Our target was a DUF7079 domain-containing protein from Gammaproteobacteria, or possibly one domain of it. Its site was a mostly helical surface, where aromatic and aliphatic side chains lay among several arginines.

The target sequence was: MNAQQLVDERGDLWLALAPLWLDREPSERDYVRMVEVVERYDMTLNELEWMFRLEMAPVMSRHQLSIASEWRQFNDRKLMQQLVNHNMRLKGWRRKSWALFSGLTTMMVRHRWNALMNRVTVARGEQV

We started from this three-helix minibinder of 64 residues: MTPIEKFIEGSEEAIEKVERTGNLEDLKQLLIELKESFEQKPTELNKELVRNIDKTLKIVDRLQ

Modelled complex:
């Protein structure tokens, strides 16, 4: 999969969920917006979990989340480049290594992810 | 810098070395250092992470 395909297939999802790693707790309005974006994708809860673990957490957990002067914003262009570069190389031993580490890389934001996934589950259950 | 942030920063080079050569020693050493950090402050979360690291180290040892 090339860089443009990754941007087309994942870019909006990654940027919508990146605020999970900000230095503030997401508001209810933030979670509503995240659920709306998540539900544009035909992804199971398990697929979302592994996207969180493998596609985002290794990138988002690096020190760029320590945003002392920009508490509510990322540099979206730089972040997208980092996500694309990581995901272009996410195969073979590299993928296996990040999968092994995913409990560690998700530690800081696991509670926020669980809160989001609970809301996704409720939104999907309301259709039943 | 938190212990997990140091681990992630070091992991890129260690993983790249695994891809090139199959040498897992730098990755193993990073896991050991992280484990030792969590053992110094044994919260319930850190105890769970130590167990995860130990499981991972067993896998690494079998691959060597």
């Amino acid at each position: 999969m090339n860089a443009q395909q990754l941007v087309d297939e994942r870019g909006d999802l990654w940027l919508a969920l990146a605020p999970l790693w900000l230095d503030r707790e997401p508001s209810e309005r933030d979670y509503v917006r995240m659920v709306e974006v998540v539900e544009r994708y035909d992804m199971t809860l398990n697929e979302l979990e592994w996207m969180f673990r493998l596609e985002m957490a290794p990138v988002m957990s690096r020190h760029q989340l320590s945003i002392a002067s920009e508490w509510r914003q990322f540099n979206d262009r730089k972040l997208m480049q980092q996500l694309v570069n990581h995901n272009m190389r996410l195969k073979g031993w590299r993928r296996k290594s990040w999968a092994l580490f995913s409990g560690l890389t998700t530690m800081m934001v696991r509670h926020r992810w669980n809160a989001l996934m609970n809301r996704v589950t409720v939104a999907r259950g309301e259709q039943v | 810098m938190t212990p997990i942030e140091k681990f992630i920063e070091g992991s890129e080079e260690a993983i790249e070395k695994v891809e090139r050569t199959g040498n897992l020693e730098d990755l193993k050493q990073l896991l050991i250092e992280l484990k030792e950090s969590f053992e110094q402050k044994p919260t319930e979360l850190n105890k769970e992470l130590v167990r995860n690291i130990d499981k991972t180290l067993k896998i690494v040892d079998r691959l060597q």

The site drew on two stretches of the target, Ala57 to Leu65 and Arg89 to Met108. In each trial, a script made one swap in the best design so far, which I'll call the baseline. All the structures and binding effects were computed rather than measured, so they could be mistaken.

The first trial changed binder glutamate 19 to glutamine. In helix 1, the glutamate had rested against target Arg94 and formed a salt bridge with it. Predicted binding went sharply down against the baseline, and no reliable bound arrangement emerged. Glutamine kept roughly the same shape without the charge, which suggested that negative charge mattered here.

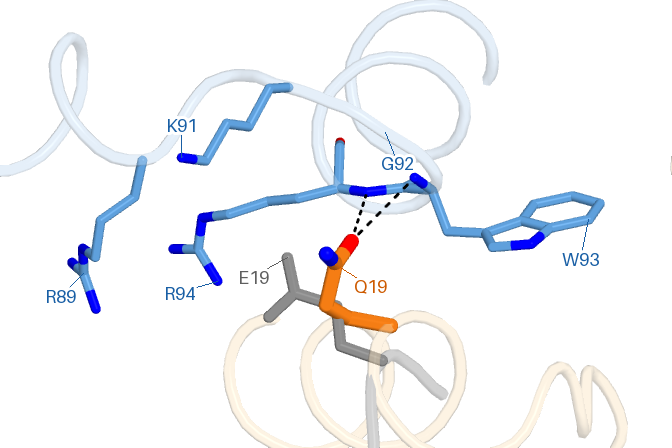
Binder glutamate 19 to glutamine, with the old side chain gray, the new one orange, and target residues including Arg89, Trp93 and Arg94 blue. Throughout, dashed lines are the polar contacts of just the one model drawn; the text follows the consensus of the predictions, so the two can differ.

Next came binder isoleucine 53 to lysine, in helix 3, where the isoleucine had touched target Leu104. Think of this swap as a large downgrade to predicted binding. The binder could no longer be placed with confidence, probably because a charged group was a poor partner for an oily leucine.

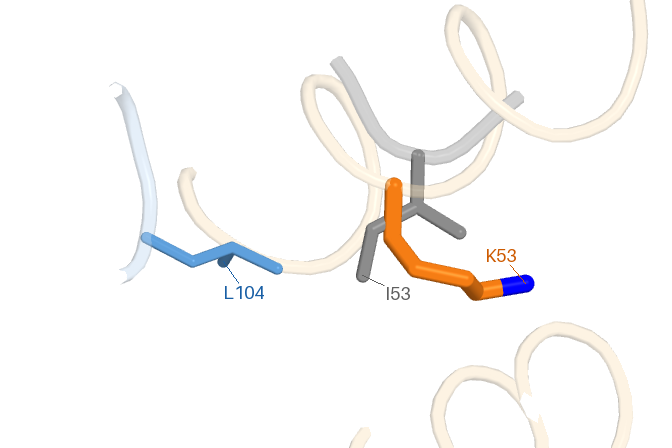
Binder isoleucine 53 to lysine, beside target Leu104.

Back in helix 1, we had binder glutamate 5 to tyrosine. The glutamate had made no consistent contact with the target. For this binder, the swap hindered predicted binding. The complex became uncertain, and the contacts offered no explanation.

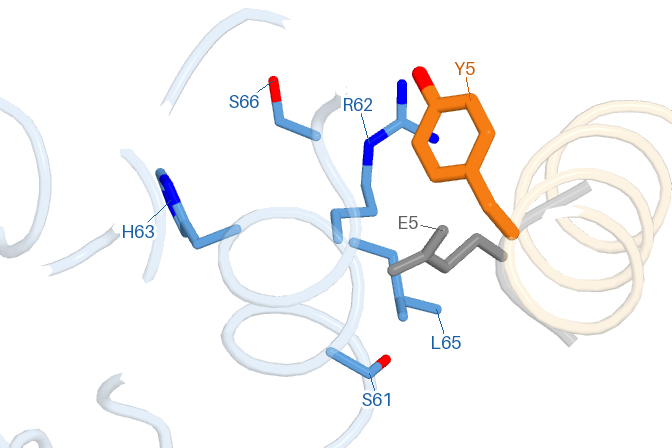
Binder glutamate 5 to tyrosine, with target Ser61, Arg62 and Leu65.

Binder isoleucine 4 to leucine altered the residue next door, which had leaned on target Leu104 and Met107. Predicted binding stayed about level with the baseline, and the swap was not kept. The leucine only grazed target Leu65, Leu104, Met107 and Met108. Apparently, either hydrophobic shape could serve here.

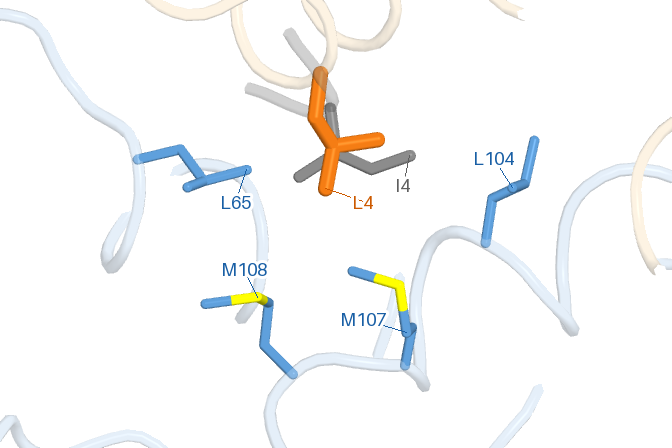
Binder isoleucine 4 to leucine, with target Leu65, Leu104, Met107 and Met108.

Then came binder isoleucine 15 to aspartate. This helix 1 isoleucine had nestled among target Arg94, Ser97, Trp98 and Phe101. The swap amounted to a major downgrade in computed binding, with no dependable placement of the binder. Even with an arginine nearby, burying a short, charged side chain against aromatic rings was probably costly.

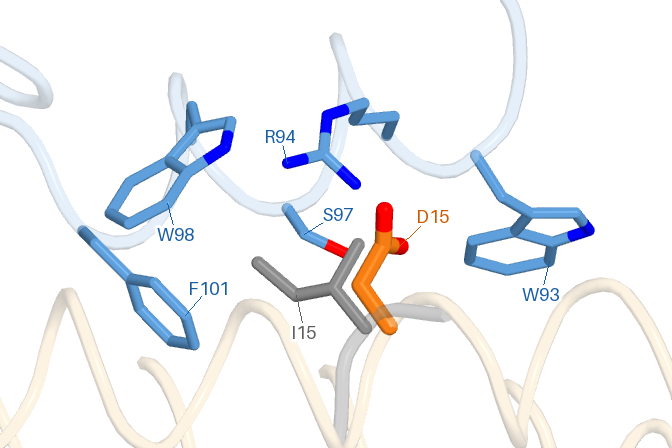
Binder isoleucine 15 to aspartate, overlaid on the baseline's pose, with target Arg94, Ser97, Trp98 and Phe101.

The next trial, binder glutamate 19 to lysine, returned to a salt-bridge partner of target Arg94. It severely hindered predicted binding and left the complex unresolved. Both removing and reversing the charge had now gone badly, consistent with a preference for an acid near this basic part of the target.

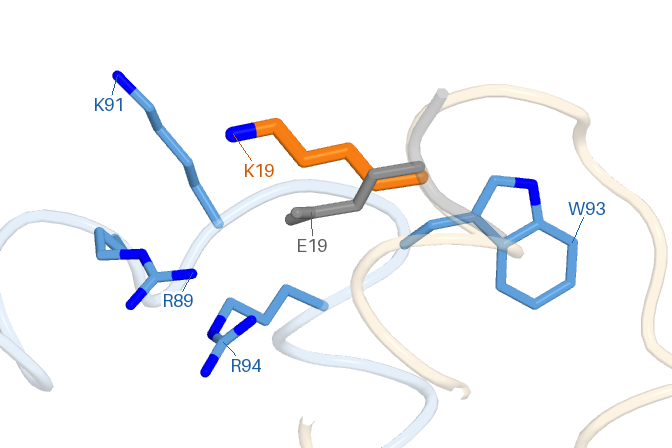
Binder glutamate 19 to lysine, with target Arg89, Lys91, Trp93 and Arg94.

Over in helix 2, binder leucine 27 to lysine replaced a side chain that had lain against target Phe101. Modelled binding fell far below the baseline, and no convincing arrangement was found. The aromatic ring likely needed a nonpolar neighbour, whereas lysine's charged tip would have favored water.

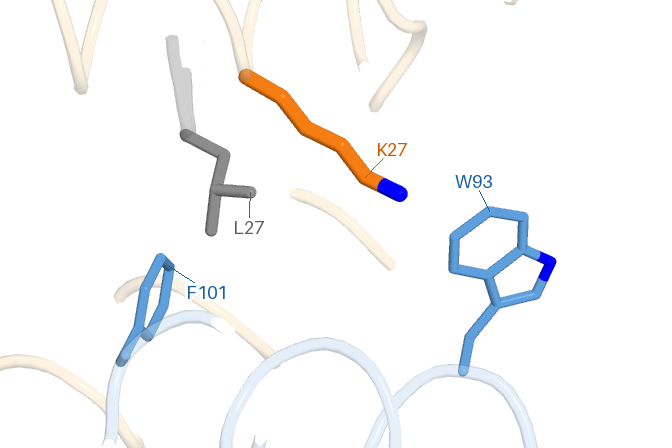
Binder leucine 27 to lysine, overlaid on the baseline's pose, with target Trp93 and Phe101.

Binder glutamate 12 to lysine changed a helix 1 residue that had formed salt bridges with target Arg62 and Arg94. Think of this one as a downgrade to expected binding. The new contacts were uncertain, but the reversal plausibly turned attraction to those arginines into repulsion.

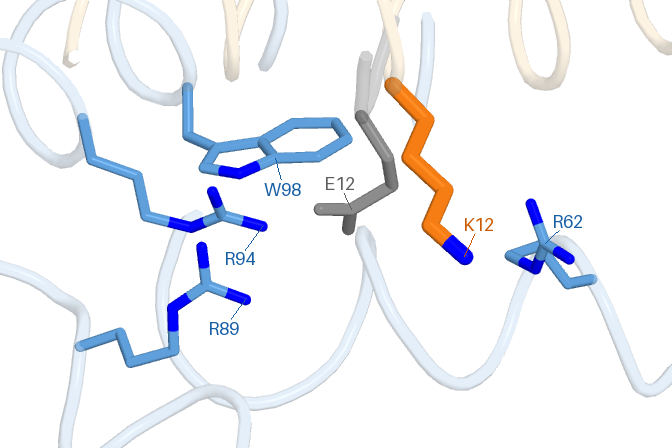
Binder glutamate 12 to lysine, with target Arg62, Arg89, Arg94 and Trp98.

Further along that helix came binder valine 18 to serine. The valine had sat against target Trp93. For this binder, the swap helped predicted binding, and it entered the baseline. Ser18 made a hydrogen bond to target Trp93. Elsewhere, binder Glu5 met target Arg62, binder Ser11 met target Trp98, and binder Glu12 gained a salt bridge to target Arg89, while binder Glu19 stopped resting on target Arg94. The benefit may have come from the small hydroxyl pairing with the tryptophan, from the wider resettling, or from both.

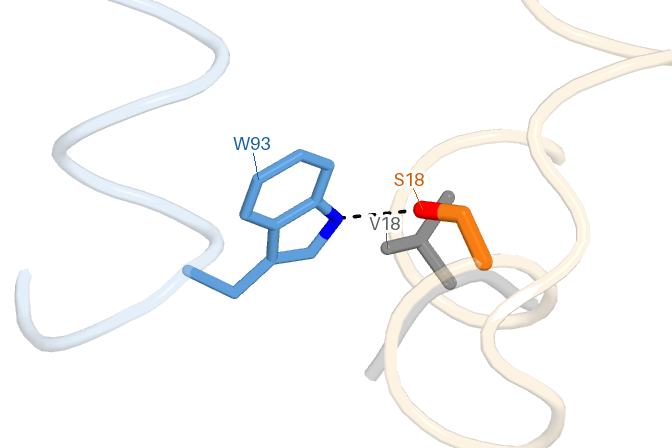
Binder valine 18 to serine, beside target Trp93.

With Ser18 in place, the next trial took binder leucine 24 to tyrosine. From helix 2, the leucine had also touched target Trp93. Predicted binding dropped steeply against the baseline, and the binder's position became unclear. A bulky ring with a polar tip may not have fitted beside the tryptophan.

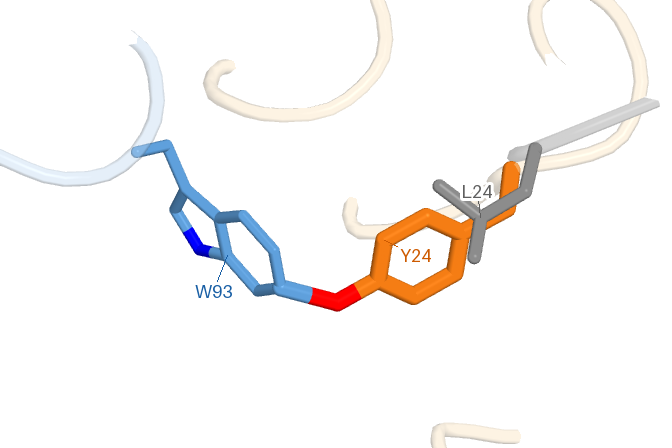
Binder leucine 24 to tyrosine, beside target Trp93.

Binder phenylalanine 7 to threonine followed, in helix 1, where the ring had pressed against target Phe101 and Leu104. This was a large downgrade to modelled binding, with no trustworthy complex to inspect. Threonine was probably too short and too polar to cover that hydrophobic patch.

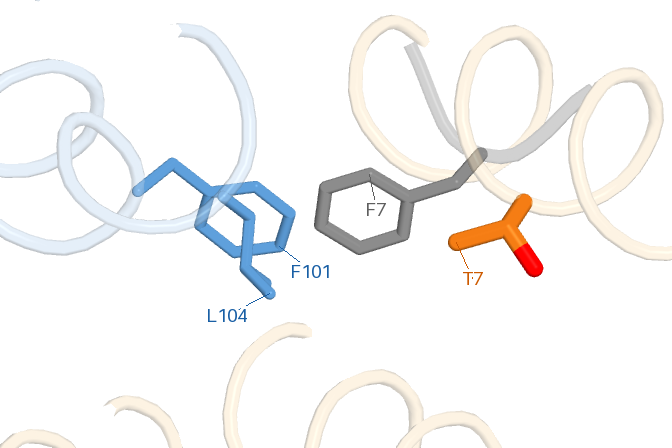
Binder phenylalanine 7 to threonine, with target Phe101 and Leu104.

Then binder leucine 24 to histidine revisited the leucine beside target Trp93. The swap greatly hindered predicted binding. His24 still touched that tryptophan, as binder Leu63 now did, but binder Ser18 lost its hydrogen bond to it. Binder Ser11 also left target Trp98, and binder Glu5 moved from target Arg62 to Leu65. Together with the tyrosine result, this suggested that rigid, more polar rings disturbed a fit that leucine allowed.

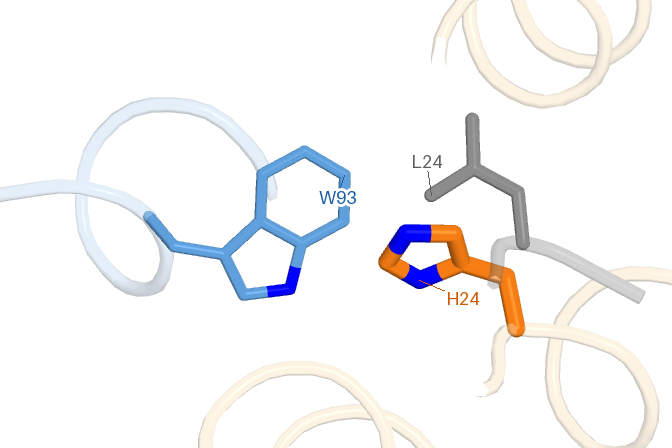
Binder leucine 24 to histidine, beside target Trp93.

Next was binder glutamate 19 to valine. In this baseline, the glutamate had been lying against target Trp93. Computed binding went far down, and the binder found no well-defined placement. The original salt bridge could not be the whole story, since it was no longer evident before this swap. A longer-range attraction to the target's basic residues would have fitted the glutamine, lysine and valine results alike.

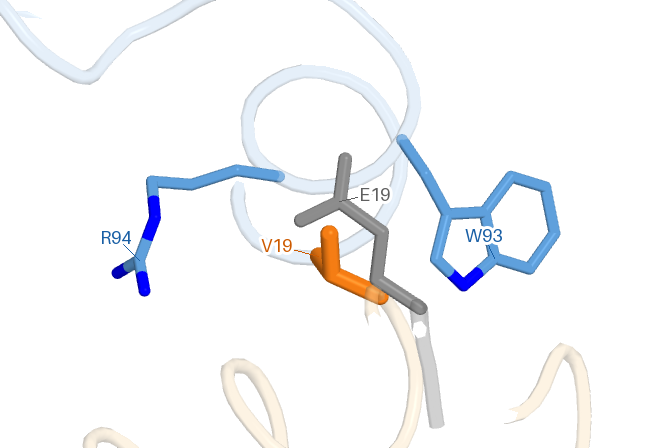
Binder glutamate 19 to valine, with target Trp93 and Arg94.

In helix 3, we then had binder asparagine 52 to glutamate. The asparagine had contacted target Gly103 and Leu104. Think of this swap as an upgrade to predicted binding, and it joined Ser18 in the baseline. Glu52 touched the same residues, so the contacts did not explain the gain. One possibility was glutamate's greater tendency to form a helix.

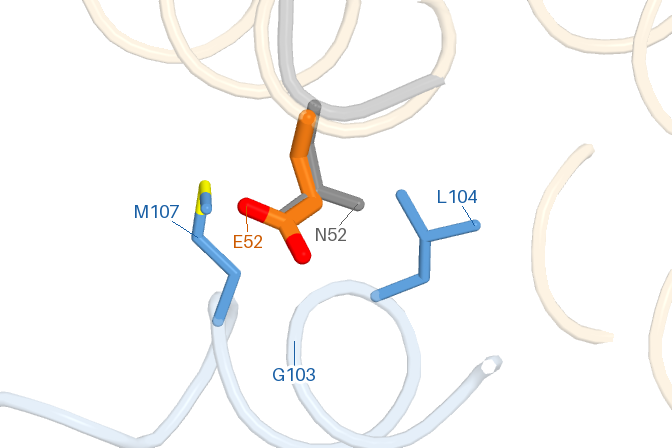
Binder asparagine 52 to glutamate, with target Gly103, Leu104 and Met107.

Binder isoleucine 8 to tyrosine changed a helix 1 residue that had touched target Ser61, Arg62, Trp98 and Thr105. For this binder, the swap helped predicted binding, and it too was carried forward. Tyr8 traded target Thr105 for Pro58, kept the other neighbours, and hydrogen-bonded to target Ser61. Binder Ile4, Ser18 and Val60 gained packing against target Leu65, Trp93 and Leu100, respectively, while binder Leu45 left target Met107 and binder Thr56 left target Phe101. A broad ring carrying a hydroxyl seemed to suit this partly polar spot, though the other shifts may have contributed.

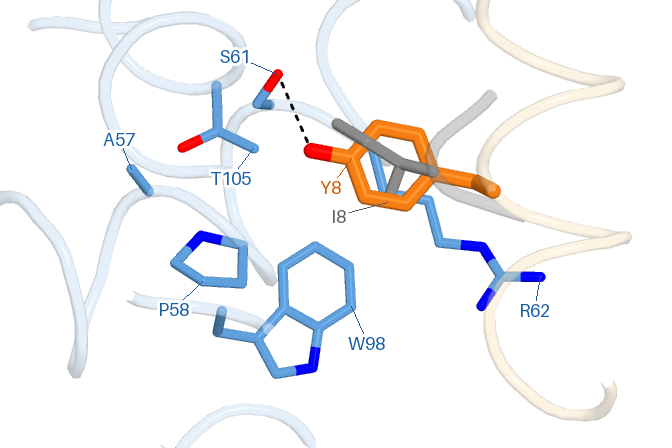
Binder isoleucine 8 to tyrosine, with target Pro58, Ser61, Arg62, Trp98 and Thr105.

Then came binder glutamate 52 to histidine. By now, the glutamate had just target Gly103 as a partner. Expected binding was down sharply against the baseline. His52 kept that contact and also reached target Met107, so lost packing was not the explanation. Perhaps the negative charge or helix preference of glutamate mattered, as neither asparagine nor histidine matched it in those respects.

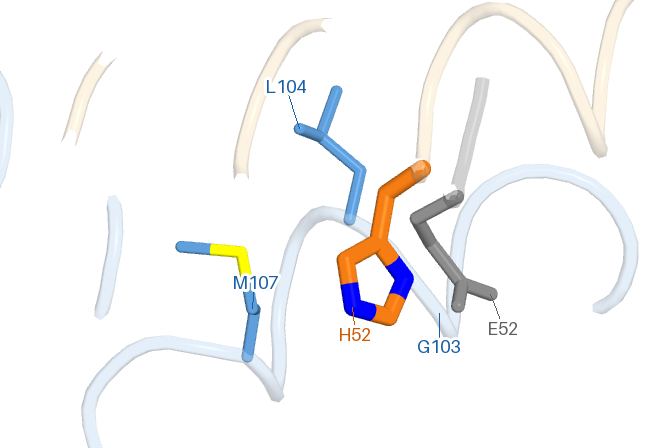
Binder glutamate 52 to histidine, with target Gly103, Leu104 and Met107.

Binder glutamate 9 to arginine replaced a helix 1 residue that had only brushed target Arg62. It proved a large downgrade to predicted binding. Arg9 made no lasting contact with the target, and binder Val60 came away from target Leu100. Those small changes hardly accounted for the drop, but positive charge near the target's arginines may have been repelled.

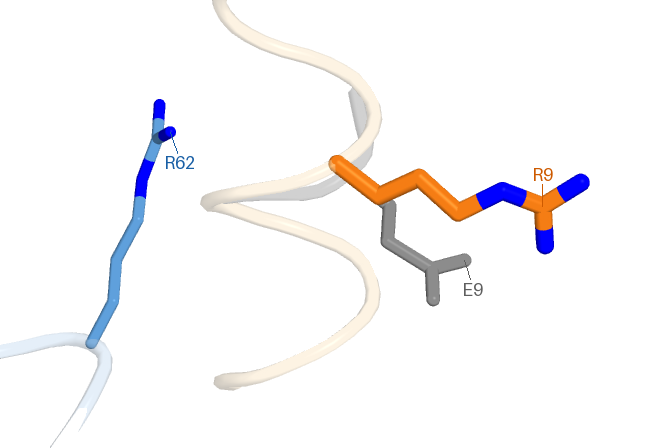
Binder glutamate 9 to arginine, with target Arg62.

The best design overall therefore carried valine 18 to serine, asparagine 52 to glutamate and isoleucine 8 to tyrosine. Its predicted binding was far better than the starting design's, and its interface was modelled with confidence.

Its sequence was: MTPIEKFYEGSEEAIEKSERTGNLEDLKQLLIELKESFEQKPTELNKELVREIDKTLKIVDRLQ

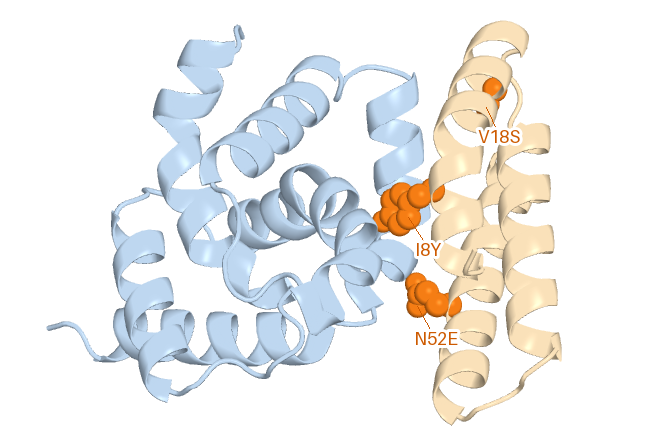
The whole final complex, with the target pale blue, the binder pale orange, and the side chains that differed from the start as orange spheres.

So what did this target want from a binder? The predictions favored a hydrophobic centre, with binder Phe7, Ile15, Leu27 and Ile53 covering the patch formed by target Trp98, Phe101 and Leu104. The polar or charged swap tried at each of those positions carried a large predicted cost. Binder position 4 was more forgiving, at least between isoleucine and leucine.

Around that centre, the predictions favored well-placed hydroxyls: a tyrosine at binder position 8 reaching target Ser61, and a small serine at binder position 18 meeting target Trp93. Beside that same tryptophan, they preferred leucine at binder position 24 to either tyrosine or histidine.

They also favored glutamates at binder positions 9, 12 and 19, near target Arg62, Arg89 and Arg94, and, for less clear reasons, at binder positions 5 and 52. The things to avoid, by these predictions, were positive charge facing the arginines, loss of the acid at binder position 19, polar rings at binder positions 24 and 52, and polar or charged side chains in the hydrophobic centre.